Reading a computed binding interface, one substitution at a time

A leucine on a helix of the target sits at the centre of this site, and several of the binder's side chains rest against it: a tryptophan, an isoleucine, a valine and another leucine. The target is a DUF222 domain-containing protein from Gordonia, and the sequence shown may be one domain of it. Every structure and every outcome here is computed; nothing has been measured in a laboratory, and whether any of these designs really binds is unknown.

Target sequence: MPEAHDLTDAWLVDATRQLADPPGDVDRLISSISAGLNRIRRPARALATDGLRIKITDAILKQMIAIRTRRQLGRLVVFAAIDGAGDTITGIRVGLVARYADDLIALSDRVRDIVEDILLETIGPDSSAEARRNIAVRWQDVYTREWLSGL
Starting binder sequence: MKLLGELIVRSESGTIFKVQIKADGDYIIADVIITDKDIEYTAEKRVNILSGEYSKEERMEILKNFAVELIWNYLPNPFEELEIIAVLN

Here is the predicted structure of the unmutated complex.
Amino acid sequence: MPEAHDLTDAWLVDATRQLADPPGDVDRLISSISAGLNRIRRPARALATDGLRIKITDAILKQMIAIRTRRQLGRLVVFAAIDGAGDTITGIRVGLVARYADDLIALSDRVRDIVEDILLETIGPDSSAEARRNIAVRWQDVYTREWLSGL
Amino acid sequence: MKLLGELIVRSESGTIFKVQIKADGDYIIADVIITDKDIEYTAEKRVNILSGEYSKEERMEILKNFAVELIWNYLPNPFEELEIIAVLN
């Protein structure tokens, strides 16, 4: 004998499809993700440091931020941007994935500390001075804790 | 919640990234599942399709950037080759 939930499931699936993006839009989204993963990436930008023989690029700096943040805080970095012109840096913007019930103020302070430590270890205190004053942290999808800002 | 599409990517180091596009009520969701040896991470980005805050193209760009940037920021080698091993629509 057929189970009633089987018939209900088919009806619900059809109704859900009417509320979702058309299938062609999903195909385009998946294609754009595939293309983004296969695009030739921008050449790494060499960064000025306080050390005469030390070489570091923005790509390496971004990865150090993402890896150390994951290791120390257990949080994934969604993006990291190294602002500046030429070989100088003026700021760092980091976006991360929040988890339910995170204390985002405390975690943001810890992220800033991690980024500052990395800048001191790699770029050095003089060349990183401006960037260390401009470390911006954003948390995506923190609807239950941060949405009250009116956004 | 309904699975609308899926992309599976493997890095040279063997990390598996599964990107699932899902519908849940008024939301479209990009869900990224990262399998790195015996460790699994998950992260999602959801965008409301009825709110009027974003155009369709803006929603797609938000979801695309989330998935692409998350994957590249996860990898320890910025030049690591990625292989698309499955696409499911």

That central leucine is the target's L37. Along the same stretch lie the target's V26, L29, I30 and I33, a mostly greasy surface. Around it are charged groups: D25 at one end, R39 and R42 near L37, and R70 beside L76. The binder, a protein of 89 residues, covers this surface with one long helix and the strands next to it. Each trial below changes the working design, meaning the best design so far, and is compared with it.

Trial 1 makes one substitution, K to R at position 45, on the binder's fourth strand. It is predicted to be harmless, scoring about level with the working design, which stays as it was. K45 lies against the target's D141 and forms a salt bridge with it. R45 keeps the positive charge but only grazes Q140, D141 and Y143. Since losing the modelled salt bridge costs so little, this edge contact probably contributes little to predicted binding.

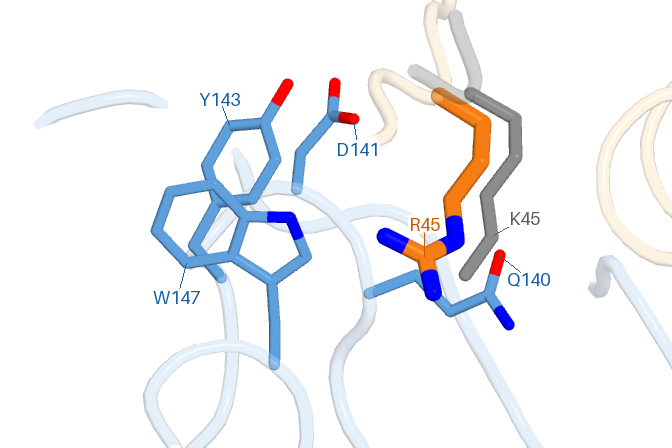
Close-up of K to R at position 45, with the old side chain in gray, the new one in orange and the target's Q140, D141, Y143 and W147 in blue. Throughout, dashed lines are the polar contacts of just the one model drawn; only those that persist from model to model count as bonds in the text.

Trial 2 combines R to M at position 59, E to T at position 69 and N to T at position 77. The trio scores below the working design and is not kept. Position 59, on the binder's helix, has no steady contact before or after. Position 69, also on the helix, touches the target's V78 only lightly in both versions. In the loop, the backbone of T77 gains a hydrogen bond to the target's Q63, while the backbone of P76 loses its own bond to that residue. The binder also shifts in its modelled position. These contacts do not clearly explain the drop.

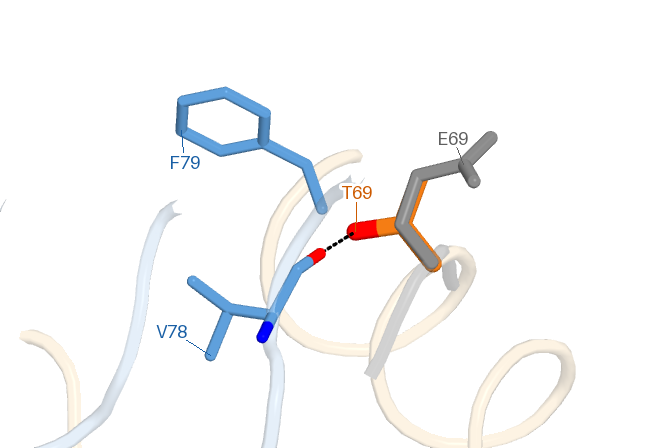
Close-up of E to T at position 69, with the target's V78 and F79.

Trial 3 brings in Y to K at position 41, L to V at position 70 and N to D at position 77. It scores far below the working design, which is unchanged, and the model no longer places the binder with confidence. In the working design, Y41 on the fourth strand lies against the target's R70 and L76, L70 on the helix covers L76 and V78, and N77 only brushes Q63. A likely contributor is K41, which would bring a positive charge towards the positively charged R70, but the three substitutions cannot be separated.

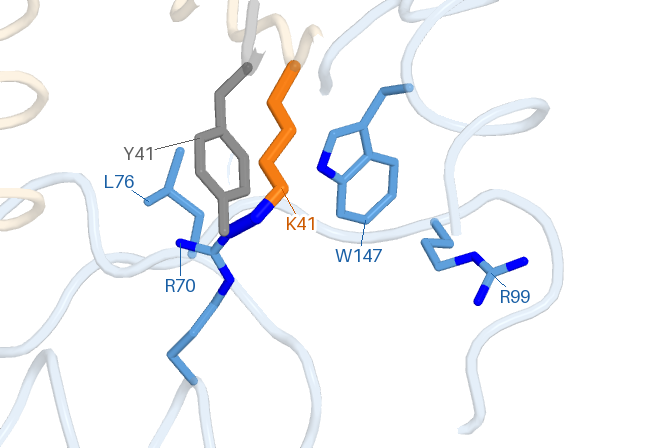
Close-up of Y to K at position 41, with the target's R70, L76, R99 and W147.

Trial 4 places Q at position 4 instead of L, M at position 21 instead of I, and Q at position 82 instead of L. The prediction is strongly harmful, and the working design stands. All three positions are on binder strands facing greasy target residues: L4 meets V26, I21 meets V26 and L29, and L82 meets L37. The binding position becomes uncertain in the model, so no new contacts can be read. The two glutamines probably suit these surroundings badly because they are polar, although M21 changes at the same time.

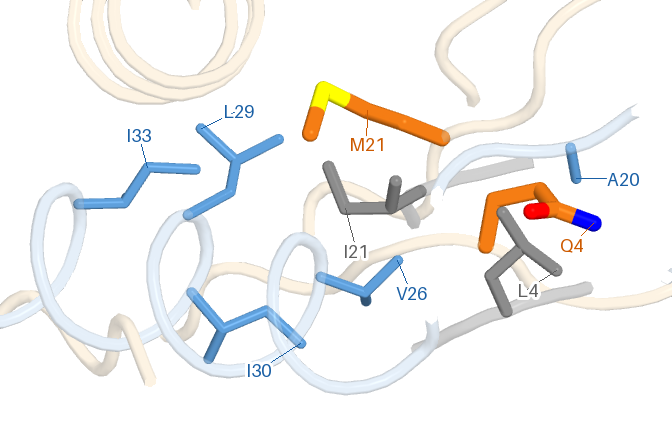
Close-up of L to Q at position 4 and I to M at position 21, laid onto the earlier design's pose, with the target's A20, V26, L29, I30 and I33.

Trial 5 tests Y to R at position 41, P to A at position 78 and E to L at position 80. This group comes out far behind in the prediction and is dropped. Y41 is again the residue resting on the target's R70 and L76. P78, in a loop, contacts A59 and Q63, while E80 has no steady partner. The model gives no dependable arrangement for the new version. As with lysine, an arginine at 41 would set like charge near R70, which may be part of the problem.

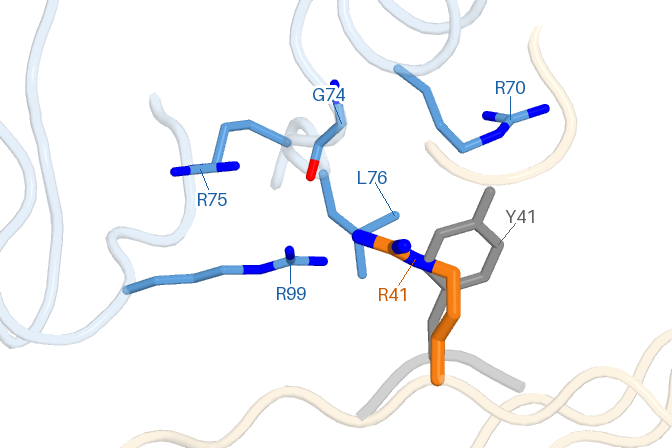
Close-up of Y to R at position 41, laid onto the earlier design's pose, with the target's R70, G74, R75, L76 and R99.

Trial 6 joins L to Y at position 7, N to S at position 73 and N to D at position 89. It, too, scores far below the working design, which carries on unaltered. L7, on the first strand, sits against the target's I33. N73, on the helix, touches V77, and its side chain hydrogen-bonds to the backbone of V78. N89, at the chain's end, hydrogen-bonds with D27. None of these contacts can be followed reliably into the new version. One plausible cost is D89, whose negative charge would face the negative D27.

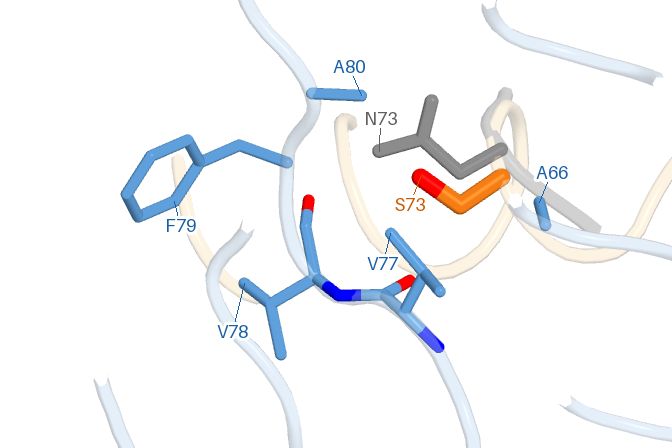
Close-up of N to S at position 73, laid onto the earlier design's pose, with the target's A66, V77, V78, F79 and A80.

Trial 7 is a single substitution, I to W at position 71, on the binder's helix. It is predicted to be very harmful, and I71 stays. I71 lies against the target's L37, a contact between two greasy side chains of moderate size. Tryptophan is also greasy, but much larger, and with it the model loses confidence in how the binder sits. The likeliest reading is that this spot lacks room for so much bulk.

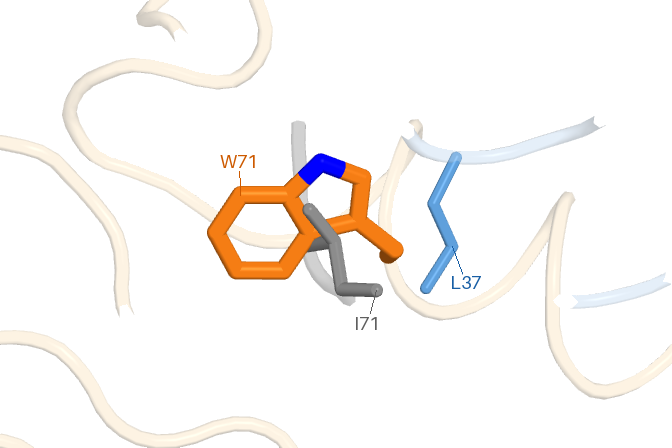
Close-up of I to W at position 71, with the target's L37.

Trial 8 puts together M to K at position 60, W to F at position 72 and N to D at position 77. The result scores below the working design, though not drastically, and is set aside. On the helix, M60 touches the target's D25, R28 and L29. K60 forms a salt bridge with D25 and still meets L29, but its charge lies close to the like charge of R28. F72 keeps W72's contact with L37 and adds R39 and R41, while D77 loses the light touch on Q63. The repulsion from R28 may offset the new salt bridge, but the trial does not isolate it.

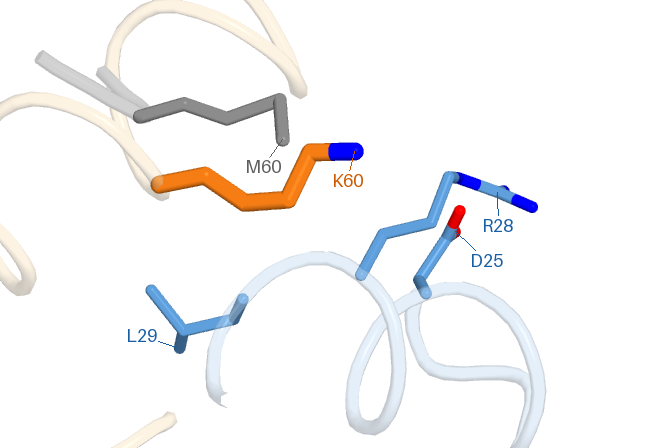
Close-up of M to K at position 60, with the target's D25, R28 and L29.

Trial 9 swaps L for F at position 4, I for L at position 34 and E for D at position 80. It comes out far behind in the prediction, so the working design remains. L4 rests on the target's V26, I34 on the third strand makes slight contact with L76, and E80 has no steady contact. The modelled binding position is again unreliable. Phenylalanine is greasy like leucine but larger, so crowding at position 4 is possible, though unproven in this combination.

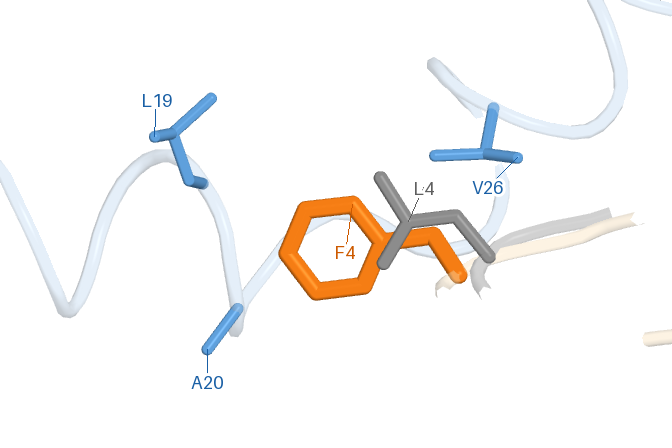
Close-up of L to F at position 4, with the target's L19, A20 and V26.

Trial 10 changes one loop residue, E to K at position 81. It scores above the working design and is carried forward, so the working design now has K81. Neither E81 nor K81 has a steady contact with the target. The visible difference is elsewhere: the binder's W72 now also lies against the target's R42. The substitution turns a negative charge into a positive one, so its benefit is presumably indirect, and the contacts do not show how it arises.

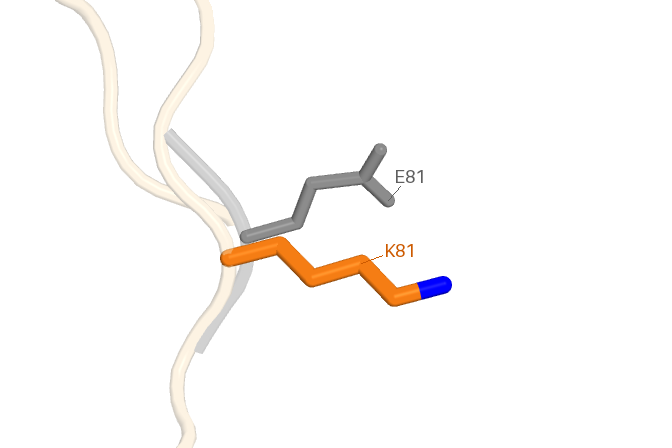
Close-up of E to K at position 81, where no target residue is close enough to be drawn.

Trial 11 makes K to W at position 56, K to L at position 64 and F to T at position 79. Together they score below the working design and are not kept. K56, on the helix, forms a salt bridge with the target's D25; W56 still touches D25 and hydrogen-bonds with it. L64 covers S32 and I33 just as K64 does. F79, in a loop, rests on R41, a contact T79 lacks. W72 moves from R42 to R41, and the backbone of Y74 loses a hydrogen bond to R70. Losing the opposite charge beside D25 may matter, but other changes accompany it.

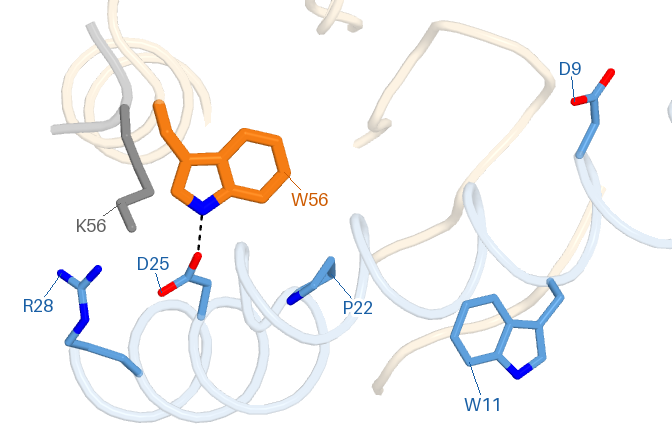
Close-up of K to W at position 56, with the target's D9, W11, P22, D25 and R28.

Trial 12 returns to position 60 with a single substitution, M to R. It is predicted to be very harmful, and M60 stays. M60 lies against the target's D25 and L29, and with R60 the model cannot settle on a trustworthy arrangement. An arginine could in principle attract D25, but it would also bring positive charge near R28. That repulsion is a reasonable explanation, and it agrees with the weaker prediction for the group containing K60.

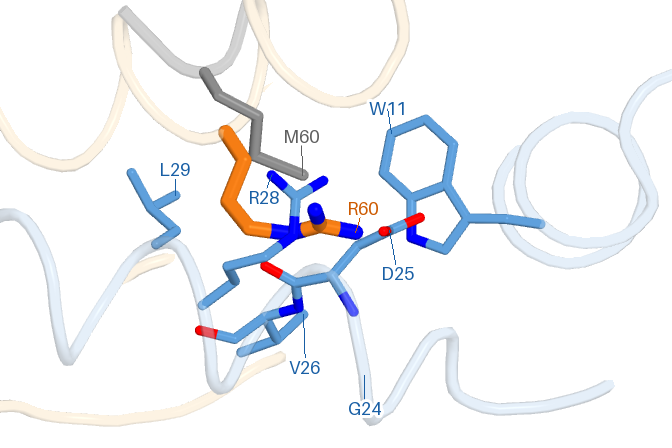
Close-up of M to R at position 60, laid onto the earlier design's pose, with the target's W11, G24, D25, V26, R28 and L29.

Trial 13 introduces L to N at position 50, V to I at position 68 and F to Y at position 79. The combination comes out ahead in the prediction and becomes the working design, alongside K81. Two loop contacts disappear: L50's with the target's L12 and F79's with R41. On the helix, I68 meets I33, G36 and L37, as V68 does, and the binder's L7 now also reaches S34. The slightly larger, equally greasy I68 may cover this surface better, but the trial cannot say which substitution brings the gain.

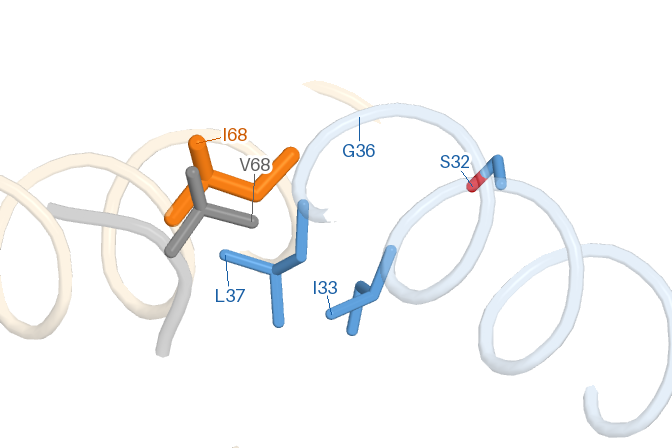
Close-up of V to I at position 68, with the target's S32, I33, G36 and L37.

Trial 14 sets V to L at position 9, W to Y at position 72 and I to V at position 84. The set scores below the working design and is left out. L9 fits against the target's L37, which V9 only grazes. W72 covers R39, R42 and P43; Y72 meets L37 and R42 instead, and its side chain hydrogen-bonds to the backbone of G36. The backbone bond from position 72 to Q63 survives. V84 has only light contact with S34 and N38, where I84 sits firmly on S34. The smaller ring at 72 may cover the site less well, though the other substitutions could also contribute.

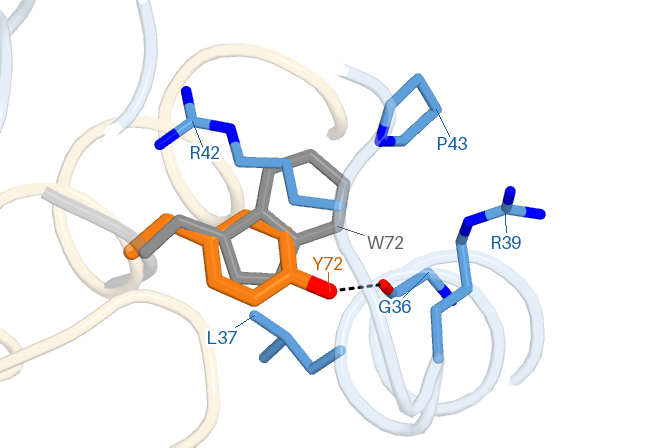
Close-up of W to Y at position 72, with the target's G36, L37, R39, R42 and P43.

Trial 15 alters only position 2, on the first strand, from K to R. It is predicted to be harmful, and K2 is retained. K2 has no steady contact, whereas R2 lies against the target's Q18. Elsewhere, the side chain of N73 gains a hydrogen bond to the backbone of V78, and I34 loses its contact with L76. The charge is the same and contacts are gained as well as lost, so the interface does not explain the lower score.

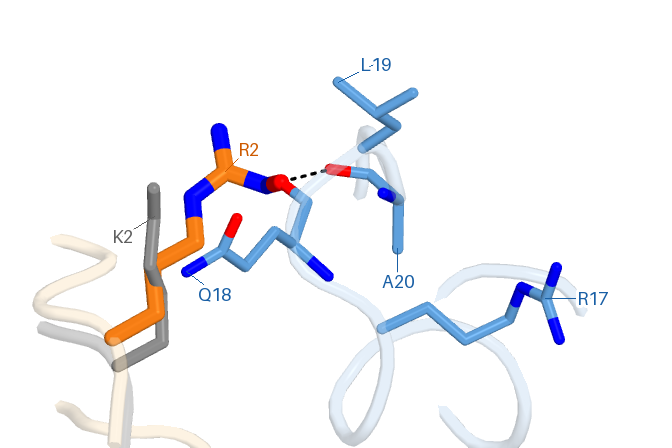
Close-up of K to R at position 2, with the target's R17, Q18, L19 and A20.

Trial 16 combines G to L at position 5, K to Y at position 56 and R to K at position 59. It scores far below the working design and is rejected. L5 settles on the target's L29 and I30, where G5 makes only slight contact. Y56 loses both the contact and the salt bridge with D25, and position 59 stays without a steady partner. The binder shifts: A43 reaches V97, and the side chains of K64 and N73 gain hydrogen bonds to S32 and to the backbone of V78. In exchange, L4 leaves V26, L7 leaves S34 and L63 leaves L29. The added bulk of L5 may help push the strand out of place.

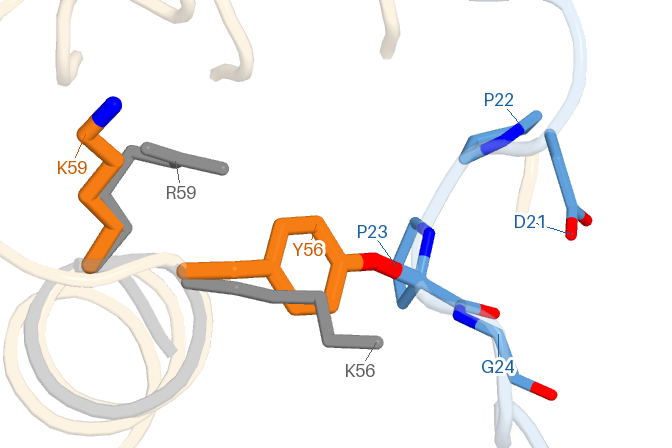
Close-up of K to Y at position 56 and R to K at position 59, with the old binder laid onto the new pose and the target's D21, P22, P23 and G24.

The best design overall is the one reached in trial 13. It differs from the start by N50, I68, Y79 and K81, and it scores far above the start in the prediction.

Final binder sequence: MKLLGELIVRSESGTIFKVQIKADGDYIIADVIITDKDIEYTAEKRVNINSGEYSKEERMEILKNFAIELIWNYLPNPYEKLEIIAVLN

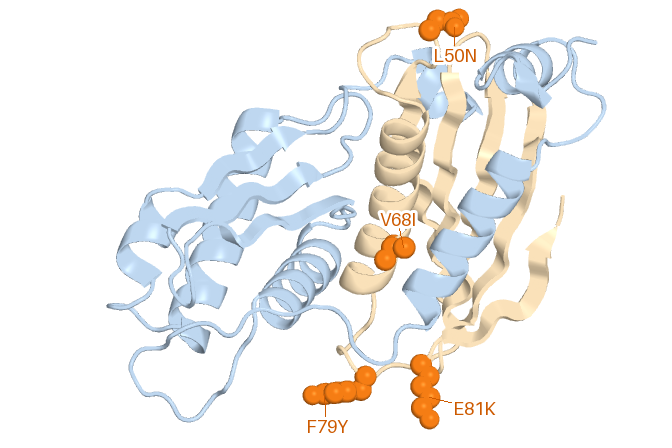
The whole final complex, with the target in pale blue, the binder in pale orange and the side chains that differ from the start as orange spheres.

What this target wants, as far as the predictions favor anything, is a greasy binder surface of the right size along V26, L29, I33 and L37. The binder's L4, L7, I21, L63, I68, I71 and L82 provide it. Glutamine at 4 and 82 appears in a strongly harmful group, and larger aromatic residues at 4 and 7 appear in others. Only W71 is tested alone, so the warning against excess bulk is firmest there. At position 68, isoleucine belongs to a helpful group but is not proven to be the cause.

Charge needs matching to its neighbours. The predictions favor an uncharged M60 near R28: arginine fails there alone, and lysine fails in company. They also favor K56 beside D25, since both groups that replace it score lower. Y41 is best left in place beside R70, as lysine and arginine each appear in strongly harmful groups. W72 is worth keeping near R39, R42 and P43, because the groups with phenylalanine or tyrosine there fall behind, again with other changes present.

Contacts alone are an incomplete guide. K81 helps without touching the target, R2 gains a contact and still scores lower, and R45 gives up a salt bridge at almost no predicted cost.